# Reading a nanobody interface, swap by swap

The target is a homeodomain-like domain-containing protein from Hymenobacter, possibly a single domain of it: MVLTKSVHPDPGMEPLTREQQIEALRKNLTVADQEKICARHHIGRATYYRIIQAFDLKNKVMLDIVQLAEANKQAADQRAEQAAASLKKLL

The starting binder is a nanobody: QVQLQESGGGLVQAGGSLRLSCAASGRTPSVIEMGWFRQAPGTEREFVAAILLLLRLPYYADSVKGRFTISIDKAKNTVYLQMNSLKPEDTAVYYCAAGEGLRDDSDYAYWGQGTQVTVSS

Predicted starting complex, target first:
């Protein structure tokens, strides 16, 4: 038997699936970020991706990855807000 | 700088429910999660629940798992703690916190003033 969600909460409150969480991480990490994490923890690229897929928050490398992606998203949102404000002044 | 404003505490009978709110104002890239800690008289402050902001990923202390639910309304910068099936041992001052911590209160830079939750038997 497959359990499916029959309730759709408001968009701002809906939980993310594991696949959506992994995609959110990938969208907020650059190749340079990946290289920095790999160098810091002495791991290879394949191990980096395995750690993300395992999604184990007790793993120190995984915590470092999450923290970096979270910070990058907040910074990107601030820059987008500033850019929108600047464009409005020109129009 | 982040400022946290809590609400929703009070007195409730065992088996009842209560919903705490924590409104955040201000912003910094160093805040990656928000959560709740609690402290009863004569005890150390303990982790209750937290949620990662990007991933909307909640996590809970074992003592509250299945009874408490943390959620976020990103449009209002507000985090909620729905507390169901309350027990007298849930009686404590509940603190909202924000920062880079993943369960360690030393990594949370911003704290609310606390709200009292009292569960009578």
């Amino acid at each position: 038997m497959v359990l499916t969600k029959s309730v759709h909460p408001d968009p701002g409150m809906e939980p993310l699936t594991r696949e959506q969480q992994i995609e959110a991480l990938r969208k907020n990490l650059t190749v340079a970020d990946q290289e920095k994490i790999c160098a810091r923890h002495h791991i290879g690229r394949a191990t980096y991706y395995r750690i993300i897929q395992a999604f184990d928050l007790k793993n120190k490398v995984m915590l470092d990855i999450v923290q970096l992606a979270e910070a990058n998203k907040q910074a990107a949102d601030q820059r987008a807000e500033q850019a929108a404000a600047s464009l409005k002044k020109l129009l | 700088q982040v400022q946290l404003q809590e609400s929703g505490g009070g007195l409730v009978q065992a088996g009842g429910s209560l919903r705490l709110s924590c409104a955040a104002s201000g912003r910094t890239p160093s805040v990656i999660e928000m959560g709740w800690f609690r402290q009863a008289p004569g005890t150390e402050r303990e982790f209750v629940a937290a949620i990662l902001l990007l991933l909307r990923l909640p996590y809970y202390a074992d003592s509250v798992k299945g009874r408490f639910t943390i959620s976020i309304d990103k449009a209002k910068n507000t985090v909620y703690l729905q507390m169901n099936s309350l027990k007298p041992e849930d009686t404590a001052v509940y603190y909202c916190a924000a920062g880079e911590g993943l369960r360690d209160d030393s990594d949370y830079a911003y704290w609310g003033q606390g709200t009292q939750v009292t569960v009578s038997s």

Residues are numbered sequentially along each chain, without an antibody numbering scheme. All structures and effects here come from comparing computer predictions, not from measurement.

The site is mostly helical. On the target, Gln21, Leu25 and Val66 lie near the loop residues Leu16, Phe55 and Leu57, and a largely polar stretch runs from Gln67 to Glu81. The binder approaches with all three CDR loops, chiefly CDR2. Each trial is compared with the baseline, the best design so far.

## 1. Leu52→Arg

The binder's Leu52, in CDR2, rests against target Val66 and Glu70. With this swap, the interaction is predicted to be favoured, and the variant becomes the baseline.

Arg52 forms a salt bridge with Glu70. The pose shifts, costing the backbone hydrogen bonds from binder residues 54 and 55 to Glu70, along with binder Ile32's contact with target Gln67. Giving the acid a positive partner probably outweighs those losses.

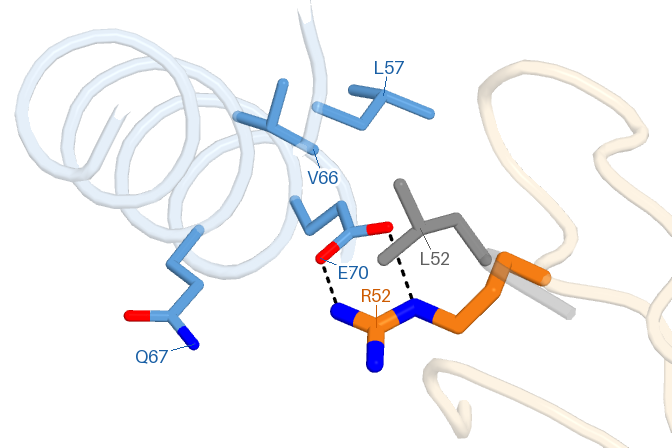
Leu52→Arg near target Val66 and Glu70, with the old side chain gray, the new one orange and target residues blue. Throughout, dashed lines are the polar contacts of just the one model drawn; only those that persist from model to model count as bonds in the text.

## 2. Ile32→Leu and Leu57→Phe

In the binder, Ile32 of CDR1 touches target Glu70 and Gln74, while Leu57 of CDR2 meets the target's own Leu57. The variant's predicted binding parallels the baseline, which stays.

Leu32 only grazes Gln74, whereas Phe57 reaches target Gln21, Leu25, Phe55 and Val66. As the pose moves, binder Leu54 loses some packing, and Leu55 gains some but gives up its hydrogen bond to Gln21. The gains and losses may simply cancel.

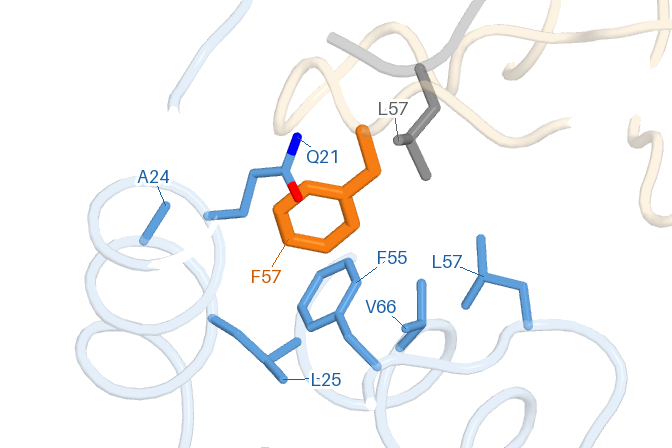
Leu57→Phe with target Gln21, Leu25, Phe55 and Val66.

## 3. Ser30→Thr

The binder's Ser30, in CDR1, hydrogen-bonds to target Asp77 and, through the backbone, to Gln74. When it comes to threonine here, predicted binding stays about where it was, so serine remains.

Thr30 keeps the backbone bond and lies against Asp77 and Gln78, but no longer hydrogen-bonds to Asp77. It looks like an even trade.

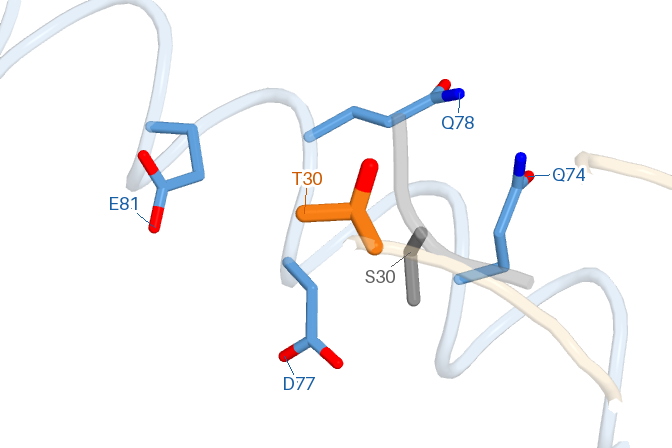
Ser30→Thr beside target Gln74, Asp77 and Gln78.

## 4. Arg52→His and Leu54→Ala

Binder Arg52 pairs with target Glu70, and Leu54 in CDR2 covers target Ala24, Ala69, Glu70 and Lys73. Under these swaps, the predicted interaction is strongly disfavoured, and both are dropped.

No reliable bound arrangement emerges. Histidine is shorter than arginine and mostly uncharged, and alanine offers little packing surface, so either could be responsible.

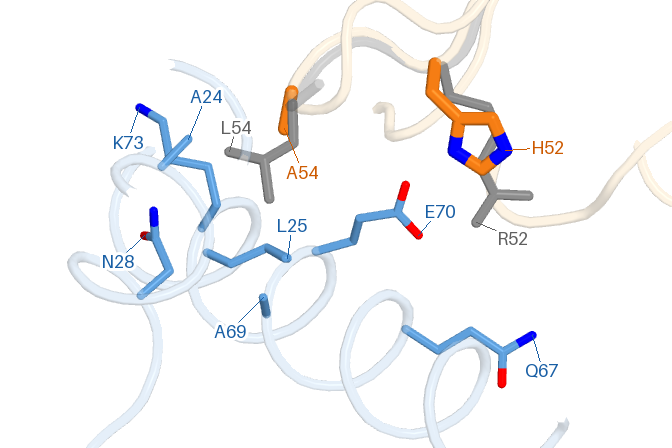
Leu54→Ala and Arg52→His, overlaid on the earlier pose, with target Ala24, Ala69, Glu70 and Lys73.

## 5. Pro29→Tyr

The binder's Pro29, in CDR1, only brushes target Glu81. The tyrosine variant is predicted to outperform the baseline and replaces it.

Tyr29 lies along target Asp77, Gln78 and Glu81. Its ring likely covers helix surface that proline cannot reach, and its hydroxyl suits these polar surroundings.

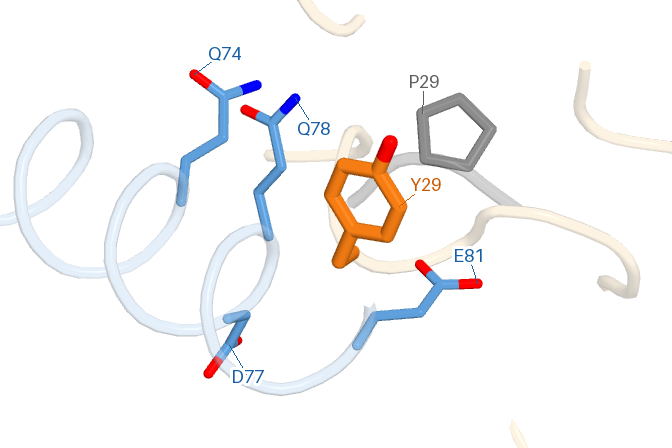
Pro29→Tyr with target Asp77, Gln78 and Glu81, the old binder overlaid on the new pose.

## 6. Tyr29→Asn, Arg52→Ile, Leu54→Val and Leu57→Asp

Binder Tyr29 covers target Asp77, Gln78 and Glu81, and Arg52 pairs with Glu70. Binder Leu54 sits on Ala69, Glu70 and Lys73, and Leu57 on target Leu57. With all four changed, predicted binding gets much worse, and the baseline stands.

The model cannot place this variant with confidence. Losing the ring, the positive charge and some hydrophobic bulk could each matter, but their effects cannot be separated.

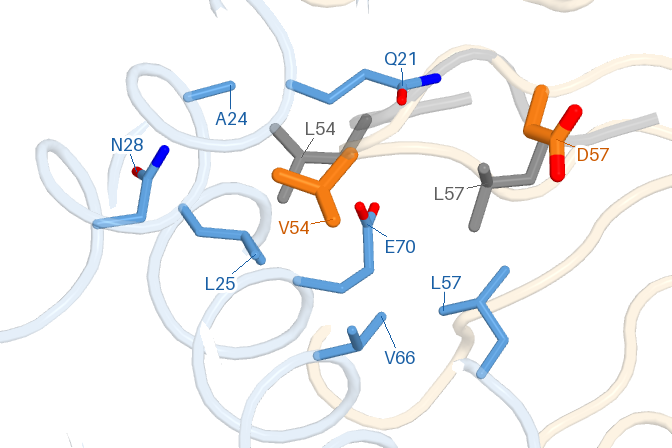
Leu54→Val and Leu57→Asp with target Gln21, Ala24, Leu57 and Glu70.

## 7. Tyr29→Phe, Ser30→Ala, Arg52→Tyr and Leu54→Ile

Binder Tyr29, Arg52 and Leu54 start with the same partners as in the previous trial, and Ser30 has its backbone bond to target Gln74. Under this combination, the modelled interaction is heavily disfavoured, and nothing is kept.

Again there is no dependable pose. Most of these swaps look mild, but the Glu70 salt bridge goes, and isoleucine branches closer to the backbone than leucine does. Trials 4, 6 and 7 all alter both 52 and 54, which casts suspicion on the pair without singling out either.

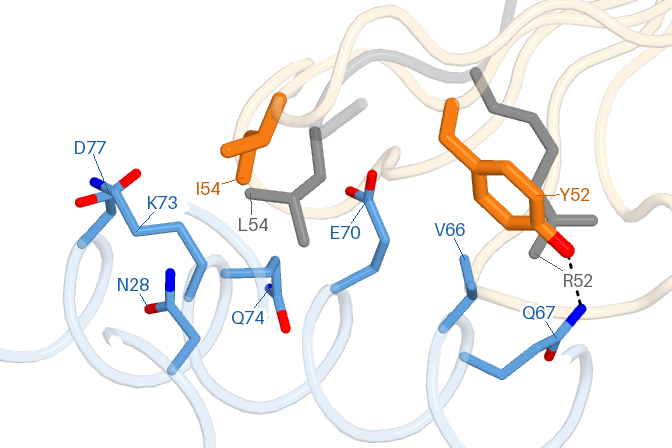
Leu54→Ile and Arg52→Tyr with target Val66, Glu70 and Lys73.

## 8. Leu55→Gly

The binder's Leu55, in CDR2, nestles against target Gln21, Leu25 and Val66, with a backbone hydrogen bond to Gln21. In predicted binding, the glycine variant falls far short of the baseline and is discarded.

No convincing complex forms in the model. Removing the side chain probably leaves a hydrophobic patch uncovered, and glycine may also loosen the loop.

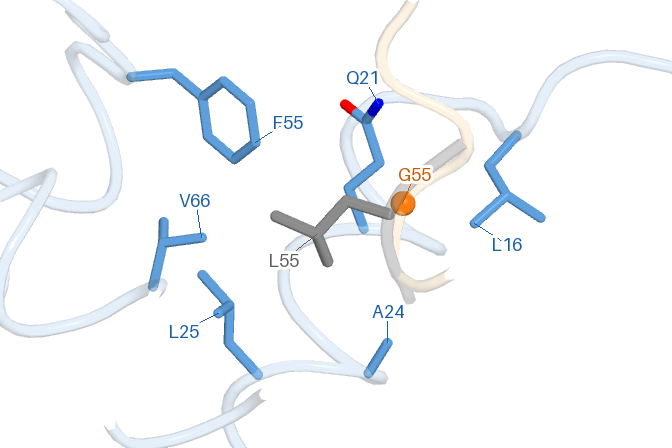
Leu55→Gly, overlaid on the earlier pose, with target Gln21, Leu25 and Val66.

## 9. Leu54→Pro

Binder Leu54 lies across target Ala69, Glu70 and Lys73. With proline in its place, predicted binding gets far worse, so leucine stays.

Pro54 touches Glu70, Lys73 and Gln74 in a shifted pose. Binder residues 55 and 57 pick up contacts, but Tyr29 leaves target Gln78 and Glu81, and Ser30 loses its bond to Gln74. Proline's short, rigid ring may reseat CDR2 at the expense of CDR1.

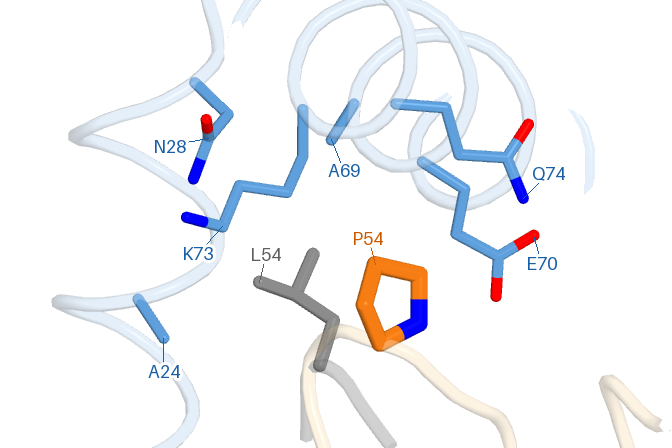
Leu54→Pro with target Ala69, Glu70, Lys73 and Gln74.

## 10. Tyr59→Phe

The binder's Tyr59, in CDR2, has no lasting contact with the target. Under this swap, the predicted interaction is essentially unaffected, and the baseline is unchanged.

Phe59 makes no consistent contact either, so the hydroxyl seems to contribute little.

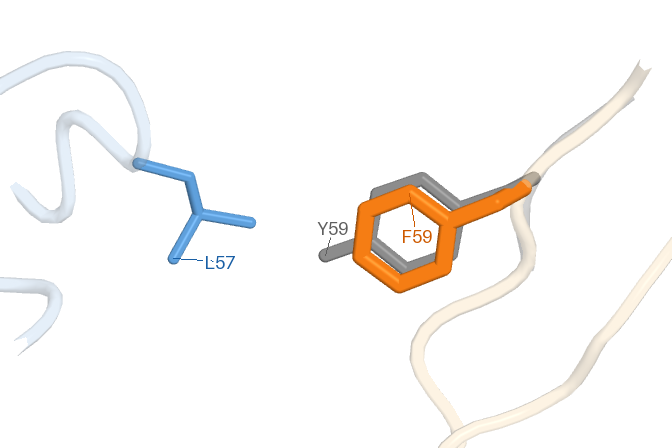
Tyr59→Phe with target Leu57.

## 11. Leu55→Arg

Binder Leu55 still sits against target Gln21, Leu25 and Val66. The arginine variant is predicted to underperform the baseline by a wide margin and is set aside.

It yields no trustworthy pose. A charged group is probably costly to bury against leucine and valine. Taken with the glycine result, this suggests that the position needs hydrophobic bulk.

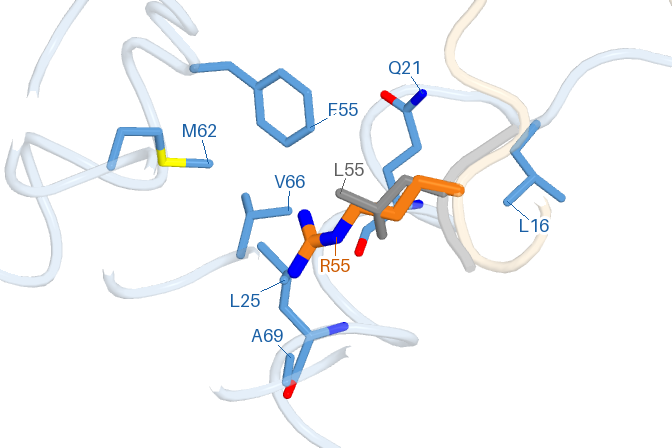
Leu55→Arg, overlaid on the earlier pose, with target Gln21, Leu25, Phe55 and Val66.

## 12. Ile32→Ser

In the current baseline, binder Ile32 leans on target Gln74. With serine there, predicted binding holds roughly level, and the swap is not adopted.

Ser32 touches target Glu70 instead. This polar surface apparently has little need for a large hydrophobic side chain.

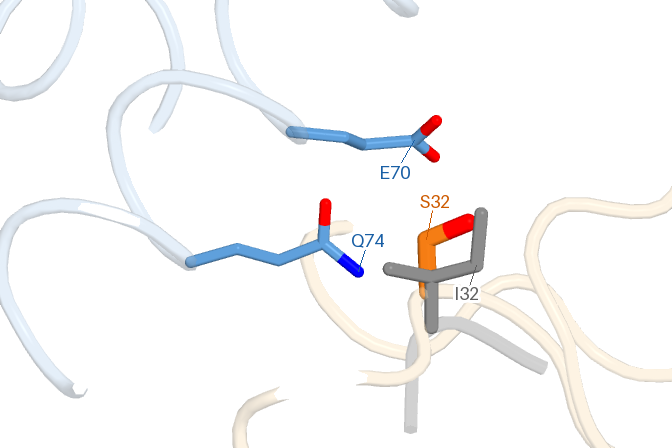
Ile32→Ser with target Glu70 and Gln74.

## 13. Leu55→Ile, Arg56→Gln, Leu57→Glu and Glu100→Asn

In CDR2, binder Leu55 holds its place by target Gln21, Leu25 and Val66. Arg56 touches target Leu16 and hydrogen-bonds to the Glu14 backbone, and Leu57 meets target Leu57. In CDR3, Glu100 has a backbone bond to target Gln74. Under these swaps, the interaction is predicted to be favoured, and all four enter the baseline.

Ile55 keeps the backbone bond to Gln21 and contacts target Leu25, Phe55, Leu57 and Val66. Gln56 retains only the Leu16 contact, Glu57 hydrogen-bonds to Gln21, and Asn100 has no stable partner. Fuller hydrophobic packing and the new hydrogen bond are plausible contributors, but no swap can be credited alone.

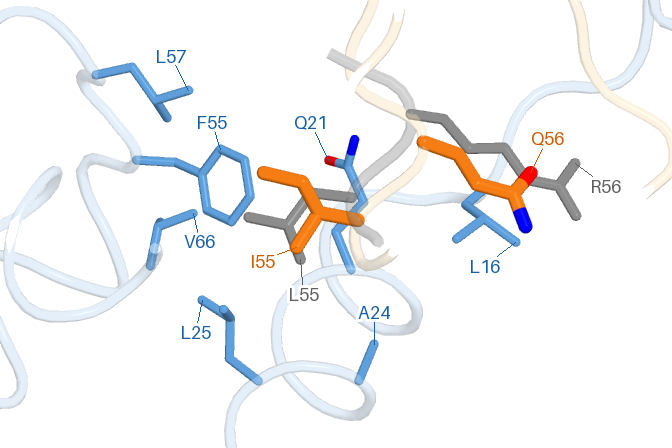
Leu55→Ile and Arg56→Gln with target Leu16, Gln21, Leu25, Phe55 and Val66.

## 14. Ile32→Ser and Gly101→Asn

Binder Ile32 now rests on target Glu70, while Gly101 in CDR3 makes no regular contact. The variant's predicted binding surpasses the baseline, and both swaps are carried forward.

Ser32 stays on Glu70, and Asn101 hydrogen-bonds to target Gln67. Elsewhere, binder Arg27 gains a salt bridge with Glu81, Asn100 bonds to Gln74 and Ile55 packs against Gln21, while Ser30 loses its Gln74 bond. Ile32→Ser made little difference in trial 12, so Asn101 is the likelier cause, although that trial used a different baseline.

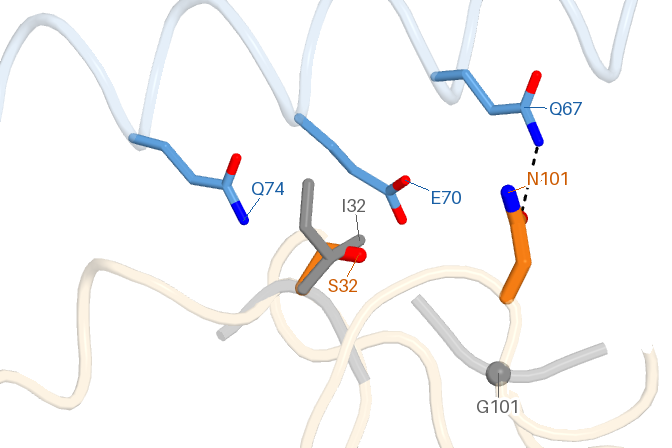
Ile32→Ser and Gly101→Asn with target Gln67, Glu70 and Gln74.

## 15. Arg52→Tyr

Binder Arg52 touches target Val66 and maintains its salt bridge with Glu70. With tyrosine there, predicted binding gets worse, so arginine is retained.

Tyr52 lies against target Leu57, Val66 and Glu70 but has no charge to offer. Binder Ser30 and Leu54 gain backbone bonds, while the Arg27 salt bridge and Ile55's packing on Gln21 disappear. As in trial 1, pairing with Glu70 seems more valuable than merely covering it.

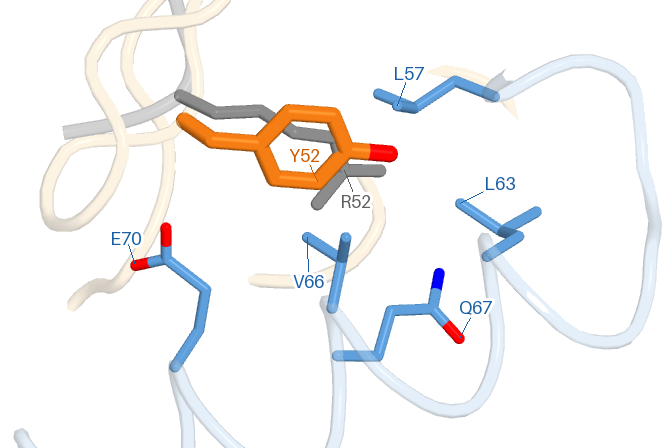
Arg52→Tyr with target Leu57, Val66 and Glu70.

## 16. Val31→His

The binder's Val31, in CDR1, makes a backbone hydrogen bond to target Gln74. Under this swap, the predicted interaction is largely unaffected, and valine stays.

His31 makes only glancing contact with Gln74, but binder Tyr29 picks up a backbone bond to it, which may compensate.

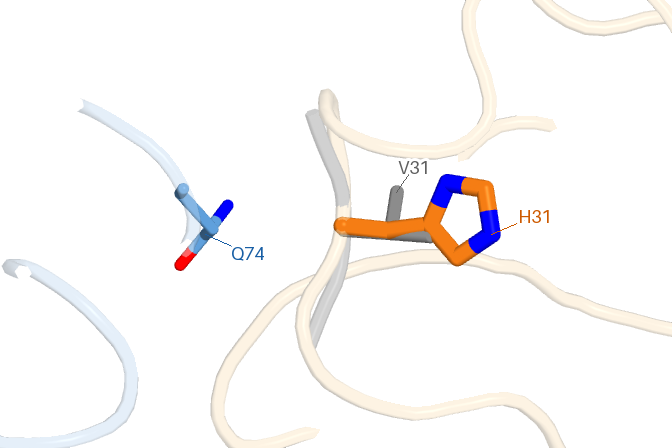
Val31→His with target Gln74.

## The final design

The best design comes from trial 14. Its interface is modelled with confidence, and its predicted binding is far better than the starting binder's.

Its sequence is: QVQLQESGGGLVQAGGSLRLSCAASGRTYSVSEMGWFRQAPGTEREFVAAIRLLIQEPYYADSVKGRFTISIDKAKNTVYLQMNSLKPEDTAVYYCAAGNNLRDDSDYAYWGQGTQVTVSS

It carries Pro29→Tyr, Ile32→Ser, Leu52→Arg, Leu55→Ile, Arg56→Gln, Leu57→Glu, Glu100→Asn and Gly101→Asn. In this complex, binder Tyr29 also hydrogen-bonds to target Glu81, and framework residues Asp73 and Tyr80 touch target Met13.

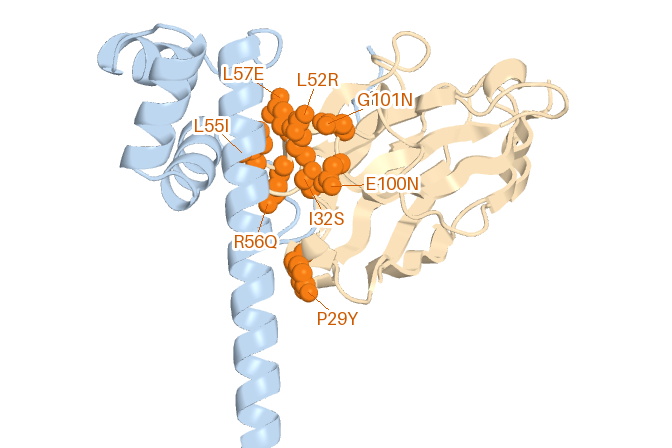
The final complex, with the target pale blue, the binder pale orange and side chains that differ from the start as orange spheres.

## What this target wants

The predictions favour a hydrophobic centre in CDR2. Binder position 55 suits leucine or isoleucine against target Leu25 and Val66, and position 54 suits leucine across Ala69, Glu70 and Lys73. Beside them, arginine at 52 pairs with target Glu70, and in CDR1, tyrosine at 29 covers Asp77, Gln78 and Glu81.

Polar partners around this centre also feature in the favoured designs, though none is tested alone: binder Glu57 for target Gln21, Asn101 for Gln67, Asn100 for Gln74 and Arg27 for Glu81. Binder positions 30, 31, 32 and 59 tolerate the single swaps tried.

The predictions argue against glycine or arginine at 55, proline at 54, and giving up the positive charge at 52, especially while also changing Leu54.